Substitutions in a minibinder directed at an HPr family phosphocarrier protein

Target, an HPr family phosphocarrier protein from Eubacteriales: MIVKPITFPNHQPLNRTLAAQVVQTASRFDARVMIRRHQKVVNAKSMLGLLSLDADEQNEMFLVCDGADEEAASAAVLPFFEA

Starting minibinder, 94 residues: SISRKKMRKLLRKLAEEYPEEMKSLSKKLKTLEERVDFLEELAIKAIEAAKKGEKEYREYMNFLFGDVEEYKGIKGFPKALKALFEEIVKEELQ

Here is the predicted structure of the unmutated complex.
């Protein structure tokens, strides 16, 4: 399991274009790809999951990848977010 | 077959249950009717995909909701909306 701290680009909610790119990228991998913030966990392979994230809070977010290809998944998805 | 009135009534009830999630979907969705219009557009596309075939339906639903059966603990709006879309599609195809 790989866990990386992340933030939204420019502290803004993901727009539909960026969210679709994250979904398409994450969906290439078998690993679970999730974003955790506080007590909320969303599926990064879900367009509506990603769009439901609140971007205006200062709470830490984490990219969580867990599976056989978790390192490749993390490396591919992490560049969409600021560390 | 589902009527548009029944579909919109169901979507409106769901949108009212999840006001913060509806705000997160787009800053342009400020009114309840705009939120219902958005959800209806997604539901109509799910119906269209289902009419093309099971593969097309599954691909569209996976794009929207992900493979949620692989993720325990995913709760709230996406799960509720997926369940509602499944009911809408089932009724439309009767």
């Amino acid at each position: 399991m790989i866990v990386k701290p992340i933030t939204f680009p420019n502290h803004q909610p993901l727009n539909r274009t960026l969210a679709a790119q994250v979904v398409q990228t994450a969906s290439r991998f078998d690993a679970r790809v999730m974003i955790r913030r506080h007590q909320k966990v969303v599926n990064a392979k879900s367009m509506l999951g990603l769009l439901s994230l609140d971007a205006d809070e200062q709470n830490e977010m984490f990219l969580v990848c867990d599976g056989a290809d978790e390192e490749a998944a993390s490396a591919a998805v992490l560049p969409f977010f600021e560390a | 077959s589902i009527s548009r009135k029944k579909m919109r009534k169901l979507l409106r009830k769901l949108a009212e249950e999840y006001p913060e999630e509806m705000k997160s979907l787009s800053k342009k969705l400020k009114t309840l009717e705009e939120r219902v219009d958005f959800l209806e557009e997604l539901a109509i596309k799910a119906i269209e995909a289902a009419k093309k075939g099971e593969k097309e339906y599954r691909e569209y639903m996976n794009f929207l909701f992900g493979d949620v059966e692989e993720y325990k603990g995913i709760k709230g709006f996406p799960k509720a909306l997926k369940a509602l879309f499944e009911e809408i599609v089932k009724e439309e195809l009767q």

The site centered on the target's S46, M47 and L48, flanked by helical residues R16, A20 and V23 and by a strand running through N43. In the starting design, binder F63 lay against target A20, V23 and M47, while the backbones of binder F63 and L64 hydrogen-bonded to the S46–L48 segment. Binder L25 and F65 contacted target L48, binder F38 met target R16, and binder Y71 rested on target N43.

All structures and binding outcomes here were computed, not measured. Each step altered the binder and was compared with the parent, meaning the best design up to that point.

Step 1, L42→K/V68→I, scored far below the parent. Binder L42 had grazed target L48, and binder V68 had grazed target N43. The variant could not be placed reliably on the target, so its contacts were unknown. A charged lysine beside the hydrophobic L48 was a plausible cause, although the substitutions were not tested separately.

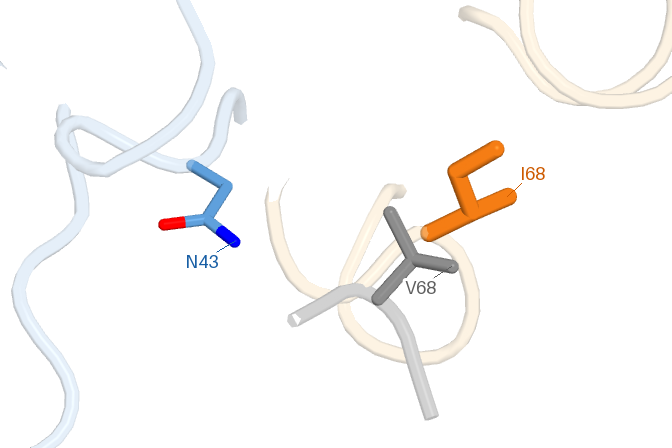
V68→I near target N43, with the old side chain in gray, the new one in orange and the target in blue. Dashes in these pictures mark polar contacts in a single prediction; some don't hold up in repeat predictions, and the text doesn't count them.

In step 2, K13→E/P78→F was predicted to bind far more tightly and became the parent. Binder position 13, in helix 1, had no persistent target contact with either residue. P78 in helix 5 had none either, but F78 reached target L48, G49 and S52. Binder E70 also gained a hydrogen bond to target N43, and binder Y71 gained contact with target V42 and a hydrogen bond to the G49 backbone. The phenyl ring probably helped by covering exposed nonpolar surface, though a contribution from K13→E could not be excluded.

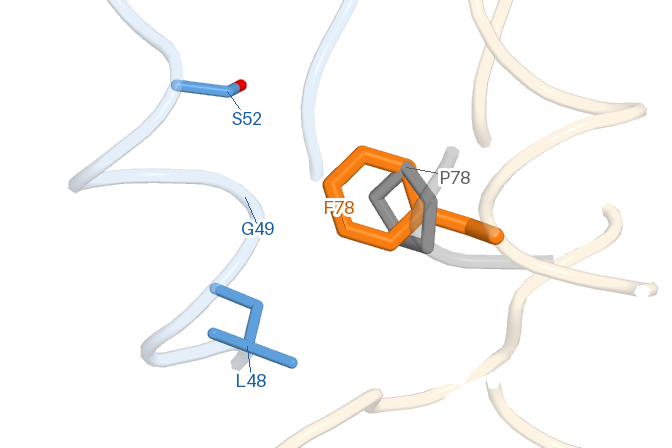
P78→F with target L48, G49 and S52.

Step 3, E92→A, scored above the parent and was retained. Near the end of binder helix 5, neither glutamate nor alanine engaged the target consistently, so the contacts did not explain the gain.

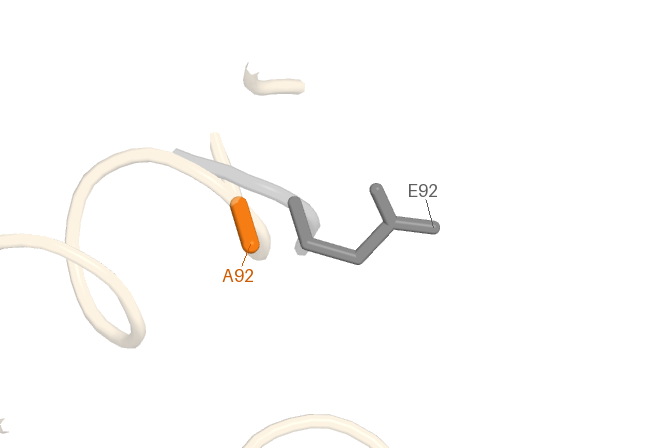
E92→A, with no target residue close enough to be drawn.

E54→P, in step 4, was predicted to bind more weakly and was discarded. This position in binder helix 4 lay off the interface before and after. Proline may have disturbed the helix, which carried F63 and L64 farther along.

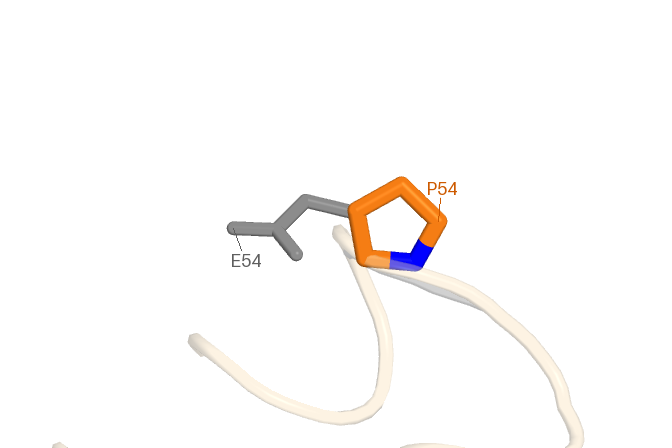
E54→P, with no target residue within drawing range.

Step 5 combined K27→Y/R35→K/I44→N and scored above the parent, replacing it. Binder K27, in a loop, had touched target D54, whereas Y27 spread across P13, D54 and A55. In the same loop, L25 gained contact with target L51, and S26 formed a backbone hydrogen bond with it. Binder positions 35 and 44 in helix 3 stayed clear of the target. An aromatic ring against proline is a favorable pairing and may have steadied the loop, but its effect was not isolated.

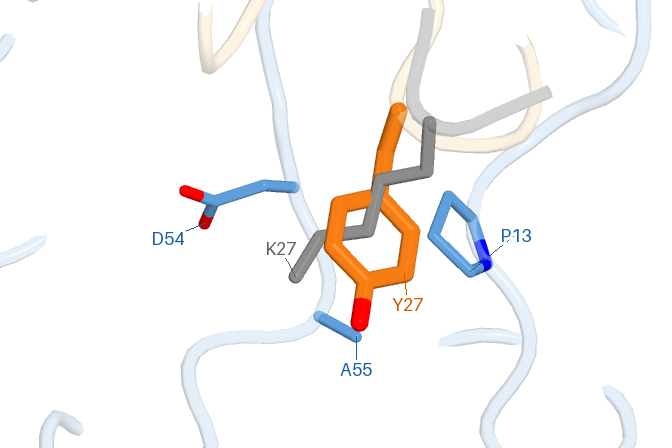
K27→Y with target P13, D54 and A55.

Step 6, L64→F, scored far below the parent. Binder F64 kept the leucine's backbone hydrogen bonds to target S46 and L48 and added contact with M47 and L48, while binder S24 gained a hydrogen bond to the target S52 backbone. However, binder L25 lost target L51 and S52, and binder D67 lost its backbone hydrogen bond to target N43. The larger ring apparently made its contacts at the expense of those on either side.

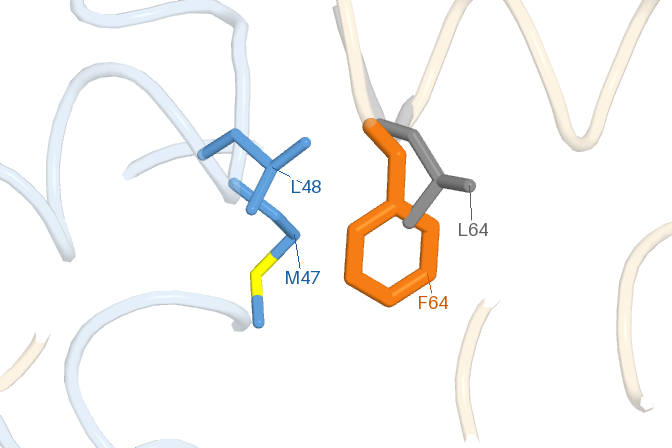
L64→F with target M47 and L48.

For step 7, E41→R, the predicted binding was essentially unchanged, and the parent was kept. Binder E41 in helix 3 had formed a salt bridge with target R16, and R41 put a positive charge there instead. Contacts from binder L25 to target S52 and from binder Y27 to target D54 also lapsed. That a charge reversal was tolerated suggested that the salt bridge contributed little.

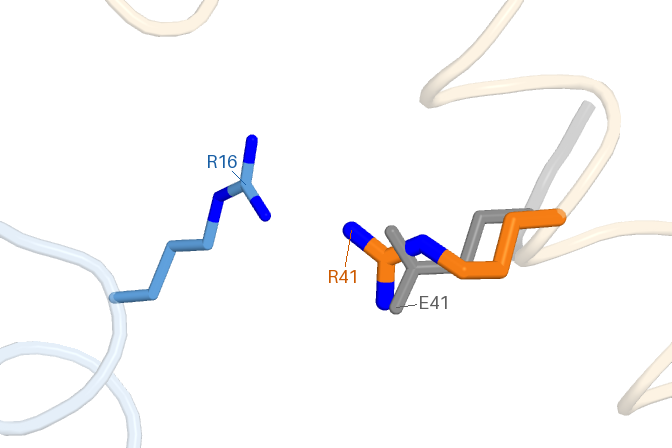
E41→R with target R16.

In step 8, F63→M/E70→S/Y71→W was predicted to bind far more weakly. Binder M63 held on to target M47 but no longer reached A20 or V23. In the loop after helix 4, S70 lacked the glutamate's contact with target R32 and its hydrogen bond to N43. W71 covered much the same surface as tyrosine but did not hydrogen-bond to target S46 or the G49 backbone. Binder D67 also lost its bond to target N43, and binder F78 lost target G49. Reduced hydrophobic coverage at position 63 was a likely contributor, but the cost could not be divided among the substitutions.

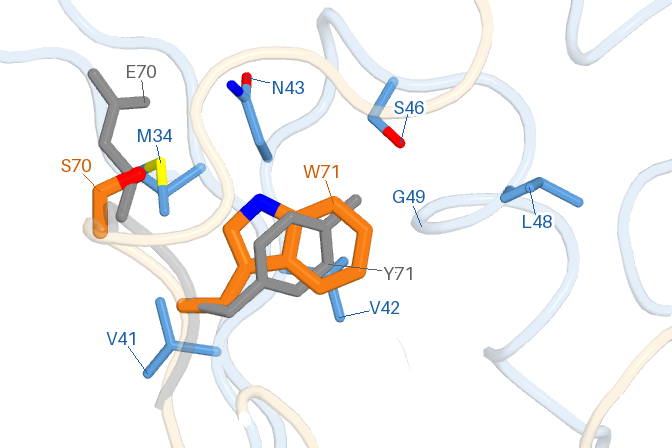
Y71→W/E70→S with target M34, V41, V42, N43, S46, L48 and G49.

Step 9, S24→E/I74→F, also scored far below the parent. Binder S24 in helix 2 had only brushed target K40, L51, S52 and D54. E24 formed a salt bridge with K40 but brought its negative charge close to D54. Binder loop position 74 lay against target K40 as either isoleucine or phenylalanine. Repulsion from D54 or the added bulk may have outweighed the salt bridge and the new contacts from binder K28 to target P13 and binder L64 to the target M47 backbone.

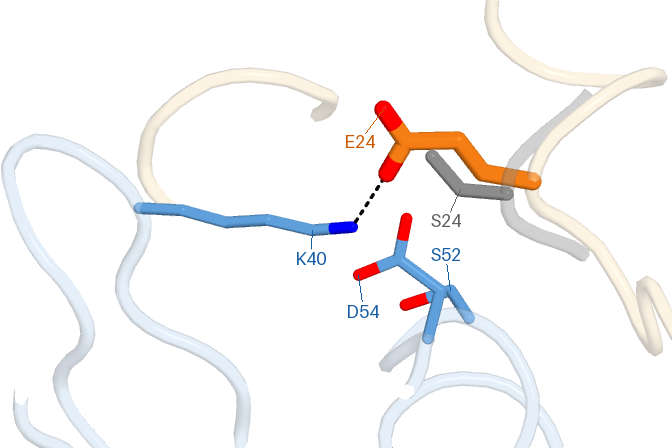
S24→E with target K40, S52 and D54.

With K72→P in step 10, the design was predicted to bind far more weakly. Binder K72 had rested on target V41 and hydrogen-bonded to it, backbone to backbone. P72 made no lasting contact, and the binder shifted on the target, exchanging several contacts elsewhere and losing the bond from its F65 backbone to target S46. Proline lacks an amide hydrogen and restricts the backbone, which probably prevented pairing with the target strand.

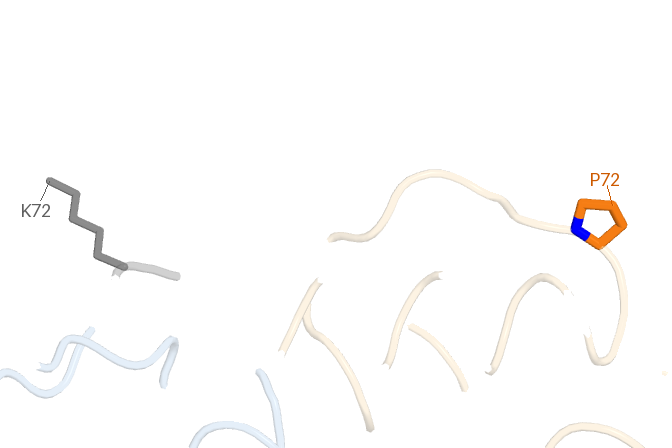
K72→P, with the old binder overlaid on the new pose and no target residue near enough to be drawn.

Step 11, F38→D/D67→E, scored far below the parent. Binder F38 in helix 3 had spanned target R16, L48 and L51, whereas D38 touched only R16. Binder E67 lost the backbone hydrogen bond that D67 had made to target N43. The pose moved, and binder L25 and Y27 lost contacts with target L51, S52 and D54. A carboxylate was presumably a poor replacement for a ring facing leucines, even with an arginine nearby, although D67→E may have shared the cost.

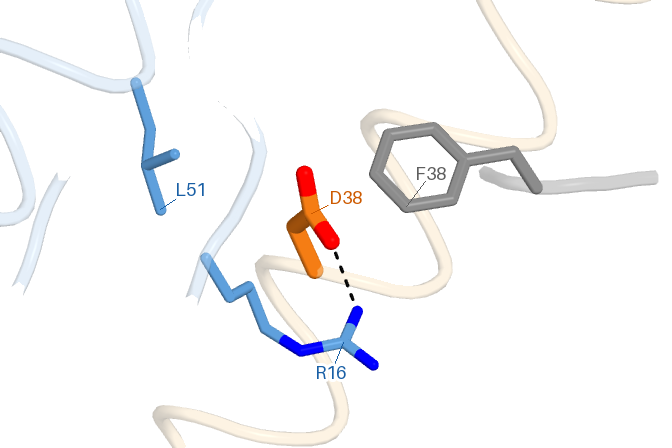
F38→D with target R16 and L51, the old binder overlaid on the new pose.

Step 12, Y71→N/K72→E, was predicted to bind more tightly and was carried forward. Binder Y71 had covered target V42, N43 and G49, with hydrogen bonds to S46 and the G49 backbone. N71 instead hydrogen-bonded to the N43 backbone, and E72 preserved the pairing with target V41. Binder S24, L64 and E70 gained interactions with target D54, M47 and N43, respectively, while binder L25 and F78 lost target S52 and binder F38 lost target L48. The smaller asparagine may have let the loop settle against the strand, but neither substitution was tested alone.

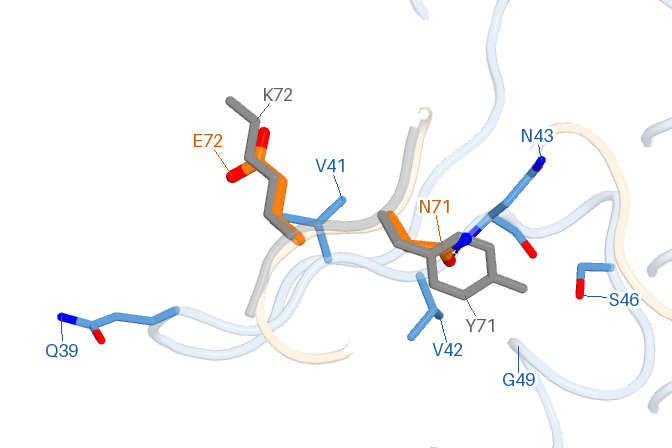
Y71→N/K72→E with target Q39, V41, V42, N43, S46 and G49.

F65→E, in step 13, scored far below the new parent. Binder F65 in helix 4 had lain against target L48, with its backbone hydrogen-bonded to S46. With glutamate there, no dependable binding arrangement emerged. The likely reason was that a charge had replaced a hydrophobic contact at the center of the site.

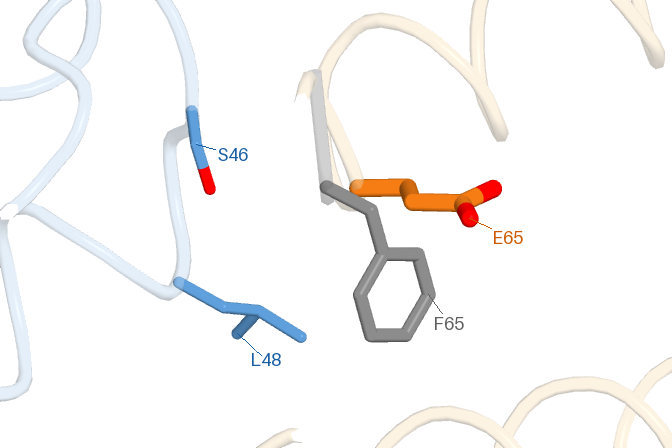
F65→E with target S46 and L48.

In step 14, E41→Q/E70→Q/E72→L scored about level with the parent and was not adopted. Binder Q41 gave up the salt bridge to target R16. Q70 still touched target R32 and N43 but lost the hydrogen bond to N43, and L72 kept both the contact and the backbone bond with target V41. These acidic side chains thus seemed dispensable as a group, consistent with step 7 and with a mainly backbone role for position 72.

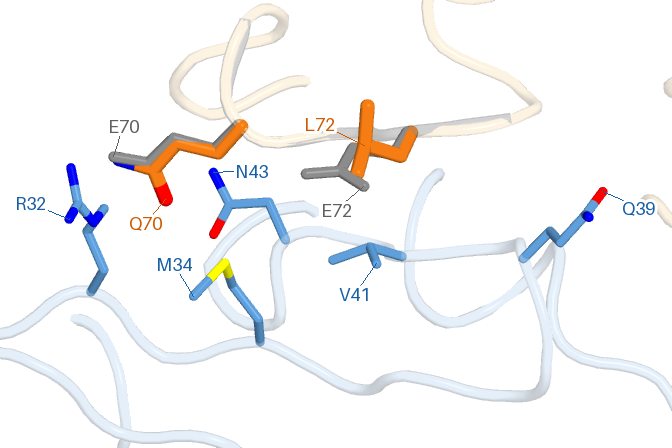
E70→Q/E72→L with target R32, M34, Q39, V41 and N43.

Step 15, F63→K/F65→V, was predicted to bind far more weakly. Both binder positions kept their backbone hydrogen bonds, but K63 retained side-chain contact only with target V23, and V65 fell short of target L48. Binder L64 picked up contact with that leucine, while binder S26 and F38 lost their interactions with target L51. The backbone bonds apparently could not compensate for removing both rings.

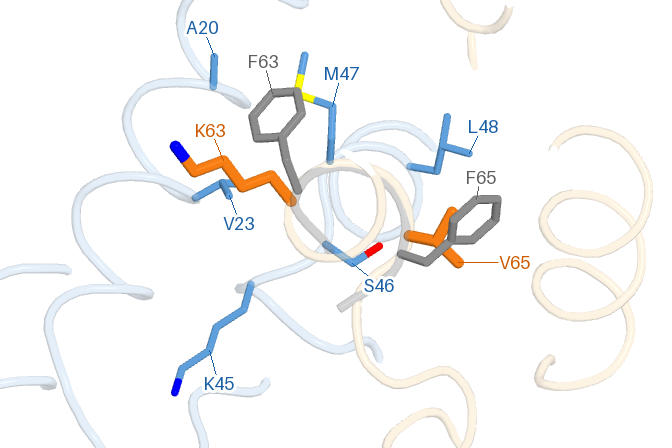
F63→K/F65→V with target A20, V23, K45, S46, M47 and L48.

Step 16, F65→Y/L81→I, scored far below the parent. Binder Y65 reproduced the phenylalanine's interactions with target S46 and L48, while I81 in helix 5 lost the leucine's marginal contact with L48. An unfavorable approach of binder K45 to target R16 disappeared. These small changes did not explain so large a loss, though a buried hydroxyl or a β-branched residue in the helix may have fitted poorly.

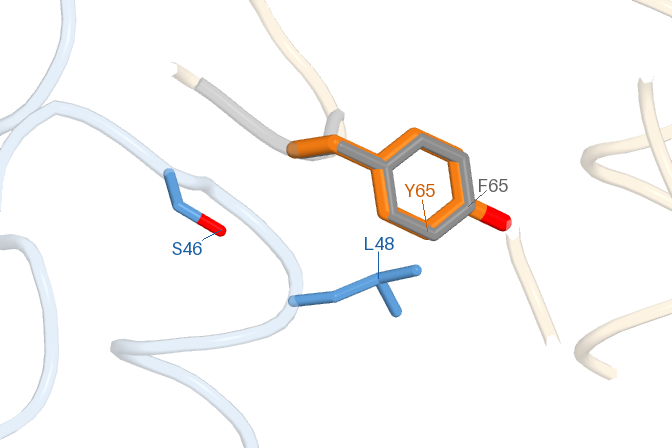
F65→Y with target S46 and L48.

The best design was that of step 12, carrying K13→E/K27→Y/R35→K/I44→N/Y71→N/K72→E/P78→F/E92→A. It scored far above the starting design, and its interface was predicted with confidence.

Final sequence: SISRKKMRKLLRELAEEYPEEMKSLSYKLKTLEEKVDFLEELANKAIEAAKKGEKEYREYMNFLFGDVEENEGIKGFFKALKALFEEIVKEALQ

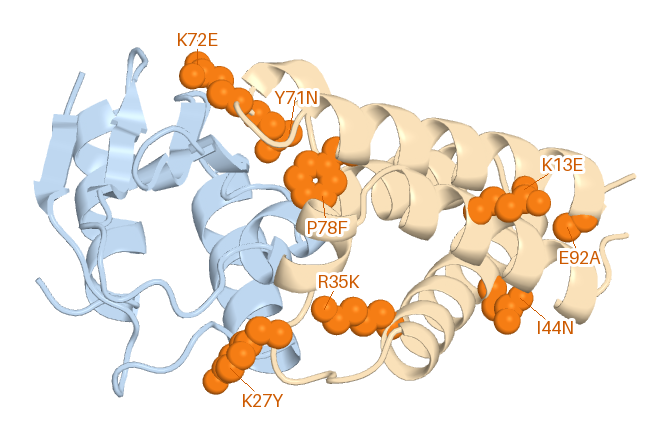
The whole final complex, with the target in pale blue, the binder in pale orange and side chains that differ from the start as orange spheres.

Overall, the predictions favored hydrophobic coverage of the target's A20, V23, M47, L48 and L51. On the binder, this meant phenylalanine at 63 against A20, V23 and M47, at 65 and 78 against L48, and at 38 against R16 and L51, supported by L25 and L42, with Y27 on target P13. They also favored hydrogen bonds from the backbone of binder residues 63–65 to target S46–L48, and from 26, 67 and 72 to target L51, N43 and V41, with asparagine at 71 bonding to the N43 backbone. Several of these preferences rested on combined substitutions. Charge at binder positions 41, 70 and 72 appeared to matter little. The changes to avoid were charged or smaller residues in place of the central phenylalanines, added bulk at 64, and proline at 54 or 72. Less certainly, the predictions also disfavored lysine at 42, tyrosine at 65 and an acidic residue at 24 beside target D54.